The site on this helix-turn-helix transcriptional regulator from Bacillales poses a problem of mixed chemistry. Its helices place methionine, valine and leucine among glutamates and arginines, so a binder has to cover nonpolar surface while accommodating charges of both signs. The binder considered here is a 116-residue nanobody (VHH). All structures, and all judgements of whether a change helps, harms or preserves binding, are computed rather than measured.

Target sequence: AALYNEGREKERDPLRIHVRLKEVLKERNISQKELAEMTNIRPAAISELANNLRTTINREHVERIAEVLGI

Starting nanobody: EVQLVESGGGQVETGGSLRLSCQASGSVDSIRVMAWFRQRPGKEREFVATIFMREDLITYGSSVKGRFTISRDNAKSTVYLQMNSLKPEDTAVYYCYARLLYGESWGQGTQVTVSS

The two are predicted to dock like this:
């Protein structure tokens, strides 16, 4: 438990999800529009995340995306 | 592994209602998200509704919001889709979907036909 801060775990790393989002959407055959609807996230926010064009990351949004995509 | 079995499809007149059921079996505790999708004749798959099993968050596709309701009965490991105010445009094969901790599962599909 005390070793969780060692940086070995990248399970919910926001930067990693940005890099992989377009790839995972393609692999799952899920459009950005579908992802936005399934997660109740604005389509613009999904697009910004997929194109790595954002300044801040909502943790709840990342968690919902991860659950829908299984990442 | 999770198996999904849909039921409740059939034919109904415009303005009518149907209730679809999707019963899950197997490793059901691994299910994180359940959803309904549909494929209308000649169209690509369309998102209908989602329920996040841990958060109990529910979302709907824009074409069905206000008319369809997703719900669940955990004791029966079943998710429902109550479809009201049906239109001919709702005619489709409806598929139950589950996202698991690892992997996914799809039902076999159930036909819904809405006549004018």
């Amino acid at each position: 438990a005390a070793l969780y801060n060692e940086g070995r775990e990248k399970e919910r790393d926001p930067l990693r999800i940005h890099v992989r989002l377009k790839e995972v959407l393609k692999e799952r055959n899920i459009s950005q529009k579908e992802l936005a609807e399934m997660t109740n996230i604005r389509p613009a926010a999904i697009s910004e995340l997929a194109n790595n064009l954002r300044t801040t990351i909502n943790r709840e949004h990342v968690e919902r995306i991860a659950e829908v995509l299984g990442i | 592994e999770v198996q999904l079995v849909e039921s409740g499809g059939g034919q109904v007149e415009t303005g009518g209602s149907l209730r679809l059921s999707c019963q899950a079996s197997g490793s059901v505790d691994s299910i994180r998200v359940m959803a309904w999708f549909r494929q209308r004749p000649g169209k690509e798959r369309e998102f209908v509704a989602t329920i996040f099993m841990r958060e109990d968050l529910i979302t709907y596709g824009s074409s069905v919001k206000g008319r369809f309701t997703i719900s669940r009965d955990n004791a029966k490991s079943t998710v429902y889709l109550q479809m009201n105010s049906l239109k001919p445009e709702d005619t489709a094969v409806y598929y139950c979907y589950a996202r698991l901790l690892y992997g996914e599962s799809w039902g076999q599909g159930t036909q819904v036909t809405v006549s004018s």

Residues are numbered sequentially along each chain, without an antibody numbering scheme. In the starting model, binder framework residues F37, R45 and F47, together with T59 of CDR2, meet the target between N29 and N40. Binder V33, F52 and L57 lie against the target helix bearing R64, E67 and V68, and binder R99 reaches its end. Each variant is built on the best design so far, called the template, and compared with it.

## Variant 1: F52→R

Binder F52, in CDR2, rests against target M38, T39, R64, E67 and V68. When F52→R is applied, predicted binding weakens sharply. No reliable complex emerges, and the template is kept. The likely difficulty is that a charged group replaces a ring lying among nonpolar side chains and beside a target arginine.

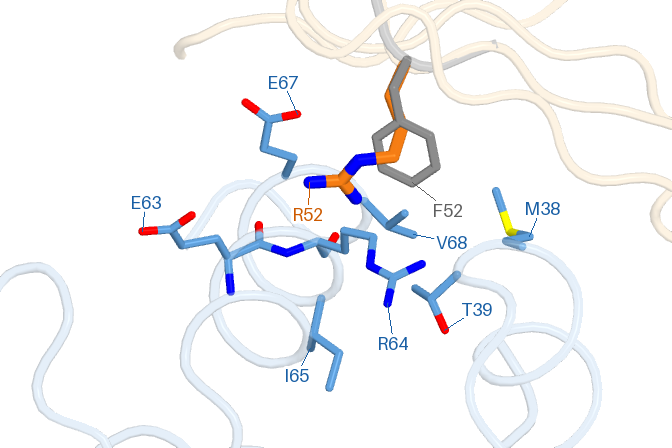
F52→R laid onto the earlier pose, with the old side chain gray, the new one orange, and target residues including M38, R64, E67 and V68 blue. These views use one predicted model apiece and draw its polar contacts as dashes; the discussion ignores those that don't recur across predictions.

## Variant 2: L100→T

Binder L100, in CDR3, has no persistent contact with the target. Under the L100→T variant, interaction is predicted to be favoured, and the change enters the template. Threonine makes no lasting contact either. Elsewhere, binder E55 approaches the like-charged target E63, and binder T59 loses target N40. These contacts do not explain the gain.

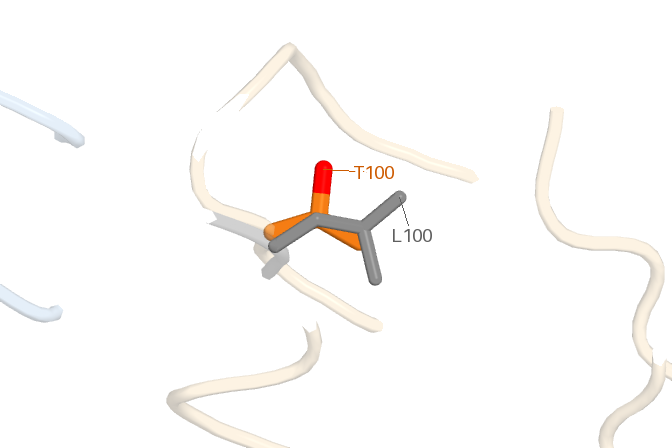
L100→T, with no target residue near enough to be drawn.

## Variant 3: R99→K

Binder R99, in CDR3, hydrogen-bonds to the backbone of target V68 and lies against L69 and G70, close to the positive R28. Introducing R99→K is expected to lower binding greatly, so arginine stays. Lysine remains near target R28 but loses both the hydrogen bond and the packing. It appears to bear the same repulsion without the compensation that the longer arginine provides.

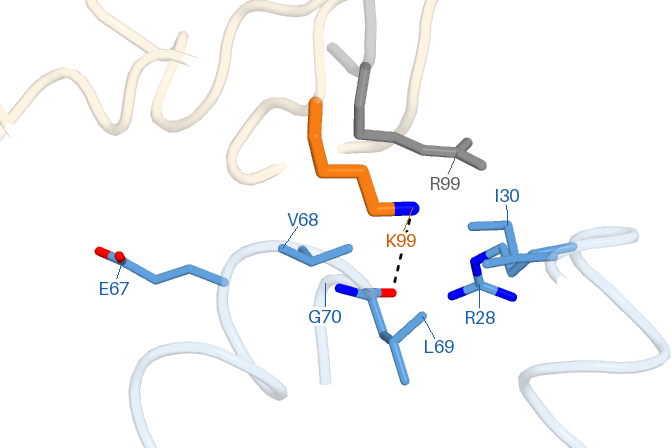
R99→K beside target R28, V68, L69 and G70.

## Variant 4: R99→D

This change reverses the charge of binder R99, which sits near target R28 and touches V68, L69 and G70. With R99→D, the binder is predicted to bind far less avidly. The variant cannot be placed reliably and is set aside. Although an acid might complement target R28, aspartate is probably too short to replace the arginine's contacts.

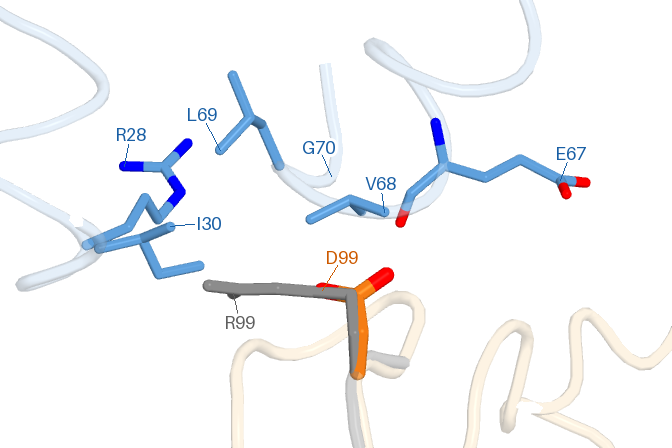
R99→D laid onto the earlier pose, with target R28, V68, L69 and G70.

## Variant 5: T59→S

Binder T59, in CDR2, hydrogen-bonds to the backbone of target E37 and M38 and also leans on M38. The computed verdict on T59→S is greatly reduced binding, and threonine is retained. Serine keeps only the bond to the M38 backbone. The missing methyl group may both supply packing and help orient the hydroxyl.

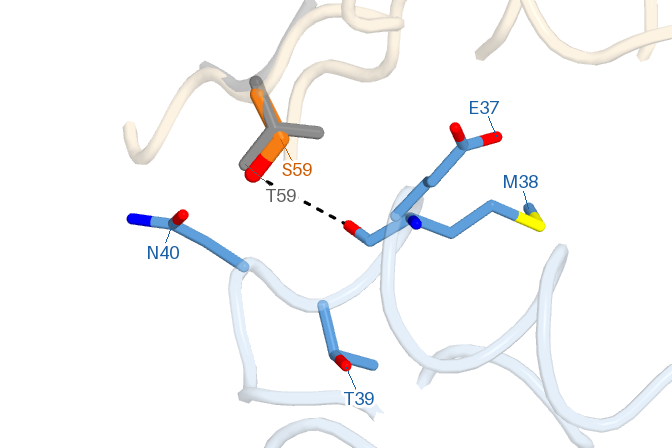
T59→S beside target E37, M38, T39 and N40.

## Variant 6: Y97→R

Binder Y97, in CDR3, only grazes target I30 and V68. When Y97→R is applied, modelled binding weakens severely, and the template stands. The arginine hydrogen-bonds to the backbone of target E67, but the pose shifts. Binder R45 loses its backbone bond to target N29 and its salt bridge with E34, while binder F52 leaves target M38. Tyrosine may therefore help seat the binder despite its light contact.

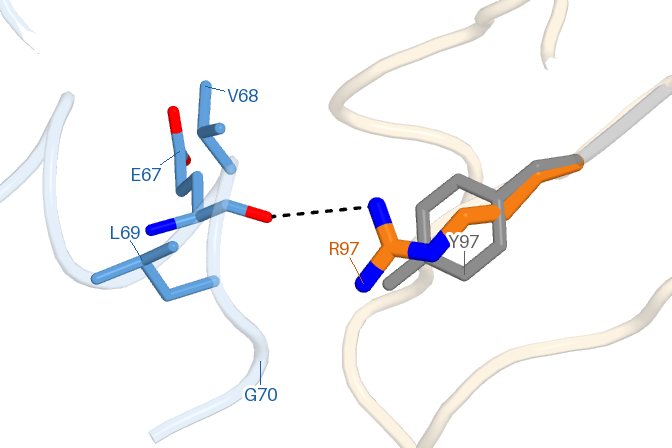
Y97→R near target E67, V68, L69 and G70, with the old binder laid onto the new pose.

## Variant 7: L57→F

Binder L57, in CDR2, lies against target R64. Under the L57→F variant, interaction is expected to be favoured, and the change joins L100→T in the template. Phenylalanine keeps R64 and also reaches target N40. Binder R54 gains a salt bridge with target E67, and binder T59 regains N40. The broader ring plausibly spans the space between the target's loop and helix better than leucine does.

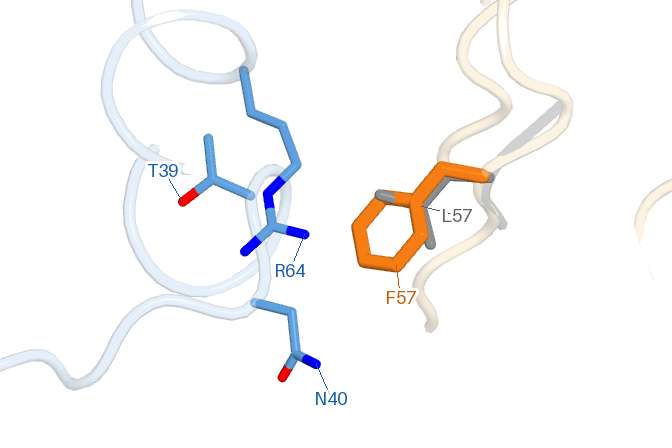
L57→F with target T39, N40 and R64.

## Variant 8: R32→M

Binder R32, in CDR1, makes marginal contact with target E67. Introducing R32→M is predicted to leave binding essentially intact, and the change is not adopted. Methionine settles against E67. Binder R99 gains contact with target R28 but loses its bond to the V68 backbone, and binder F37 parts from target E34. The gains and losses seem to cancel.

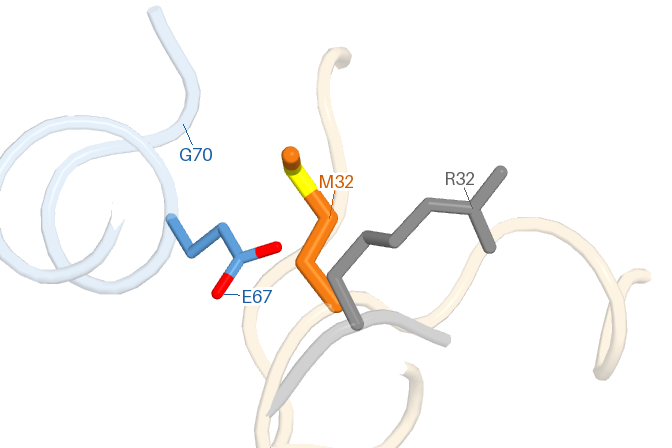
R32→M with target E67 and G70.

## Variant 9: V33→S

Binder V33, in CDR1, sits against target E67 and V68. With V33→S, the modelled binder binds less avidly, so valine stays. Serine hydrogen-bonds to target E67, as does binder T50, in a shifted pose. Binder F37 moves from target E34 and M38 to E67, and binder R45 loses its bond to target N29. The new polar contacts apparently do not repay the loss of the original fit.

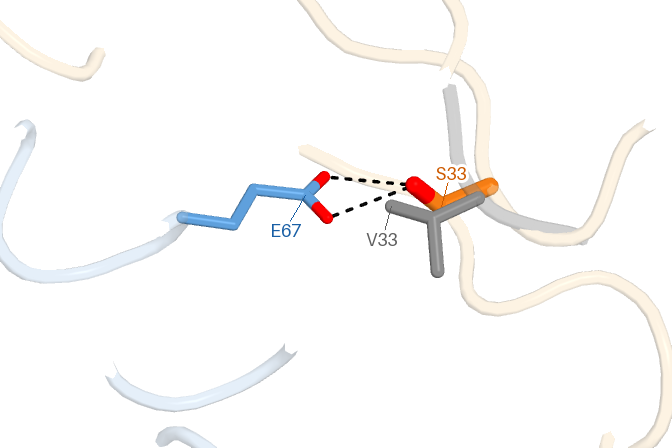
V33→S beside target E67, with the old binder laid onto the new pose.

## Variant 10: R99→L

Here a nonpolar side chain replaces binder R99, which bonds to the target V68 backbone and touches L69 and G70. The predicted verdict on R99→L is much reduced binding, and the template is unchanged. Leucine contacts V68, L69 and G70 and removes the repulsion from target R28, but its side chain cannot hydrogen-bond. Together with lysine and aspartate, it suggests that the position needs arginine's combination of reach, flat surface and polarity.

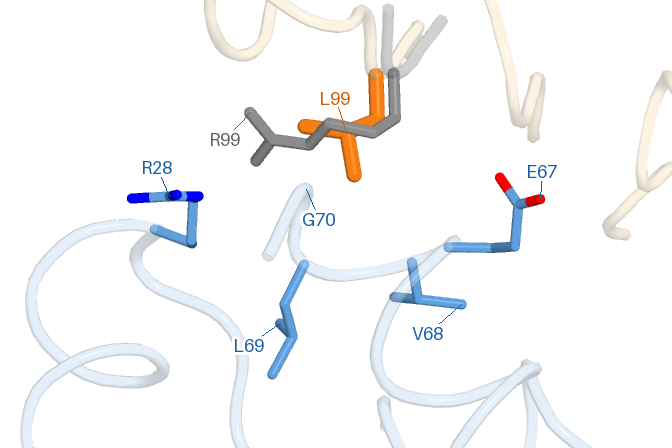
R99→L with target R28, V68, L69 and G70.

## Variant 11: V33→H

This change puts a polar ring where binder V33 meets target E67 and V68. When V33→H is applied, binding is expected to weaken, and valine is again kept. The binder adopts a different pose, in which histidine touches target I30 and hydrogen-bonds to E34. The relocation suggests that the ring is poorly accommodated in valine's place.

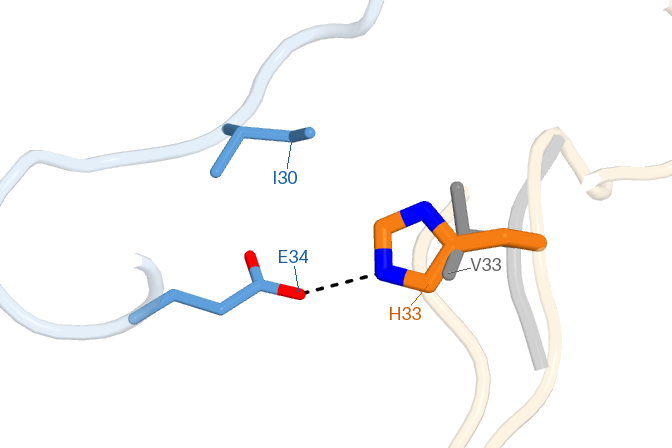
V33→H near target I30 and E34, with the old binder laid onto the new pose.

## Variant 12: T59→N

In the present template, binder T59 bonds to the backbone of target E37 and M38 and touches M38 and N40. Under the T59→N variant, the computed interaction is about the same, and threonine remains. Asparagine preserves the E37 bond and the N40 contact, while binder T50 and Y97 take up contact with target M38 as binder F52 loses it. Since serine lost the E37 bond and fared much worse, that bond may be the important one.

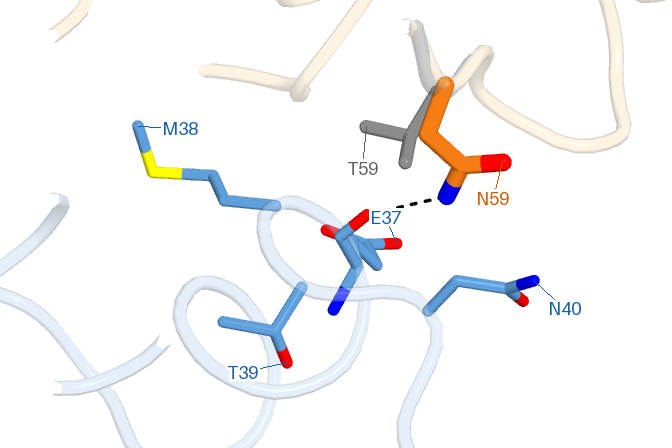
T59→N beside target E37, M38, T39 and N40.

## Variant 13: T50→P

Binder T50, in CDR2, just brushes target M38. Introducing T50→P is predicted to lower binding drastically. No dependable pose is found, and the change is dropped. So slight a contact hardly explains the loss. More probably proline, which lacks a backbone NH and restricts the chain, distorts the strand leading into the loop.

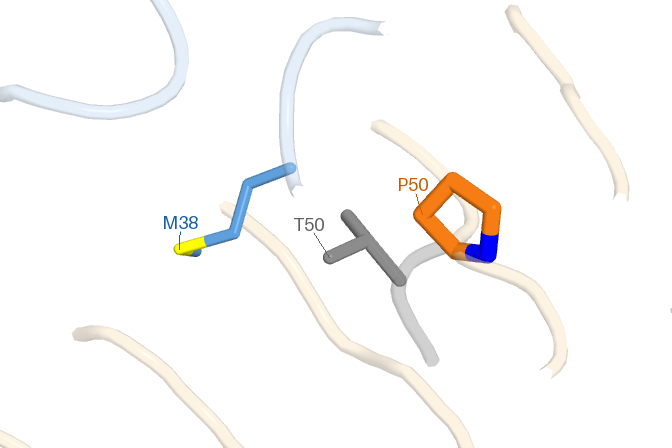
T50→P near target M38.

## Variant 14: E55→I

Binder E55, in CDR2, holds its negative charge close to target E63. With E55→I, the binder is expected to bind more avidly, and the change is carried into the template. Isoleucine lies against target E63 and R64, probably exchanging repulsion for useful packing. Elsewhere, binder F52 loses target M38, and binder R99 gains contact with target R28 while losing its bond to V68. That bond alone is thus unlikely to explain the preference for arginine at position 99.

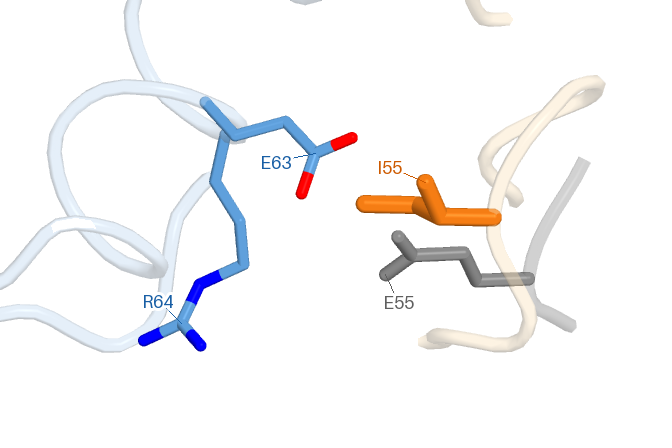
E55→I with target E63 and R64.

## Variant 15: F52→L

Binder F52 now contacts target R64, E67 and V68. The modelled verdict on F52→L is reduced binding, so phenylalanine stays. Leucine reaches the same residues, but binder R32 and V33 lose target E67 and binder R99 loses target G70. New contacts from binder T50, R54 and F57 apparently do not compensate. The aromatic ring's shape may matter in addition to its nonpolar character.

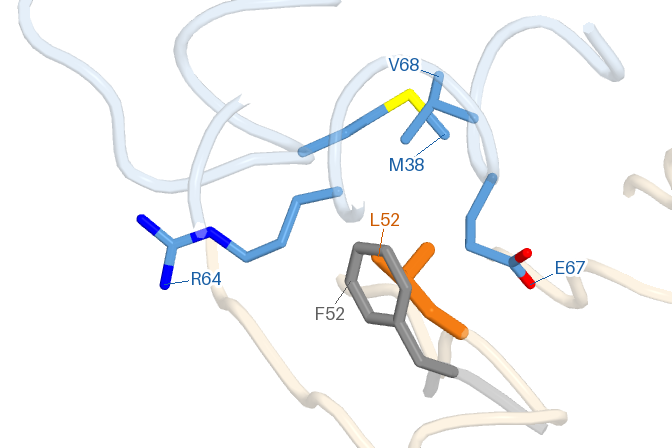
F52→L among target M38, R64, E67 and V68.

## Variant 16: I55→F

Binder I55 rests on target E63 and R64. When I55→F is applied, predicted binding persists about unchanged, and isoleucine is kept. Phenylalanine retains R64 and trades E63 for target E67. The position seems to have room for a larger side chain without rewarding it.

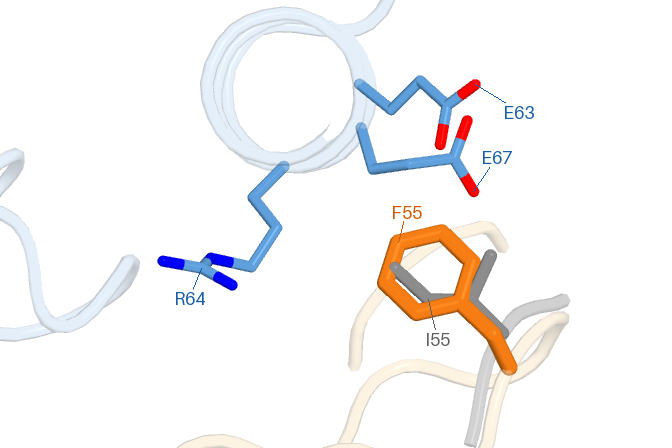
I55→F with target E63, R64 and E67.

## Variant 17: V33→W

This change places a bulky indole where binder V33 touches target E67 and V68. Under the V33→W variant, interaction is predicted to be strongly disfavoured, and the template stands. The binder finds no well-defined placement, probably because tryptophan cannot fit against the helix. With serine and histidine, this points to a need for a compact nonpolar residue.

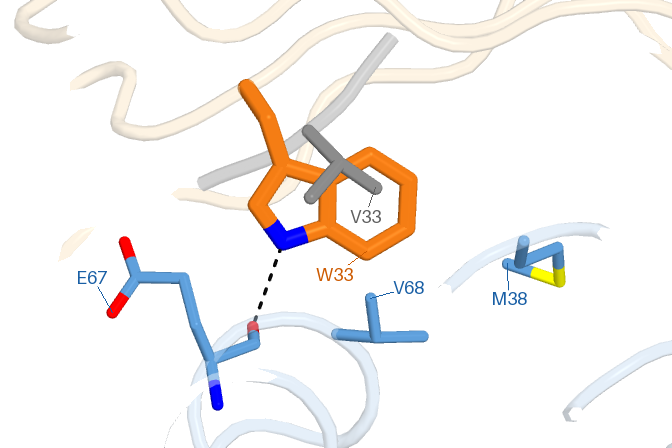
V33→W near target M38, E67 and V68.

## Variant 18: I55→K

A positive side chain here replaces binder I55, the neighbour of target E63 and R64. Introducing I55→K is expected to leave binding much as it is, so the template is retained. Lysine forms a salt bridge with target E63, and binder R99 recovers its bond to the target V68 backbone. Because isoleucine, phenylalanine and lysine fare alike, the earlier gain here probably owes most to removing the acid.

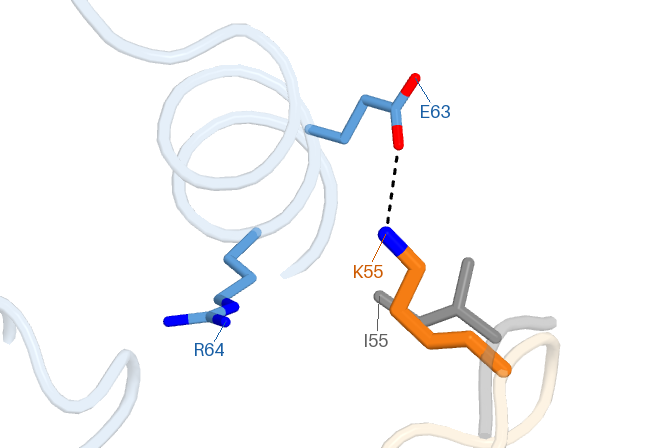
I55→K with target E63 and R64.

## The resulting design

The best design is variant 14, which carries L57→F/E55→I/L100→T. Its predicted binding is far better than that of the starting nanobody, and its interface is modelled with confidence.

Final sequence: EVQLVESGGGQVETGGSLRLSCQASGSVDSIRVMAWFRQRPGKEREFVATIFMRIDFITYGSSVKGRFTISRDNAKSTVYLQMNSLKPEDTAVYYCYARTLYGESWGQGTQVTVSS

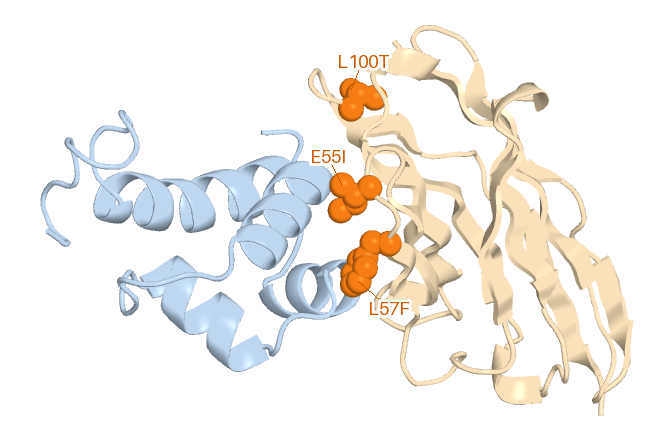
The whole final complex, with the target pale blue, the binder pale orange, and the side chains changed by E55→I/L57→F/L100→T as orange spheres.

## What the target asks of a binder

The predictions favour a binder that covers the target helix from E63 to V68 with well-fitted nonpolar side chains: a compact valine at binder position 33, phenylalanine at 52, and another phenylalanine at 57 to bridge target R64 and N40. Polar contacts surround these. Binder position 99 favours arginine at the end of the helix, despite the nearby target R28, and position 59 favours threonine or asparagine, either of which bonds to the target E37 backbone. Binder F37 and F47 cover target M38, while binder R45 and R54 pair with target E34 and E67 respectively, although no variant tests these positions.

Binder position 55 accepts aliphatic, aromatic or positive side chains, and position 32 accepts methionine as well as arginine. Threonine is preferred to leucine at 100, for reasons the contacts leave open. The predictions disfavour an acid at 55 beside target E63, arginine or leucine at 52, polar or bulky residues at 33, serine at 59, and every replacement tried at 99. They also argue against proline at 50 and arginine at 97, where the original residues have little contact with the target but may support the rest of the interface.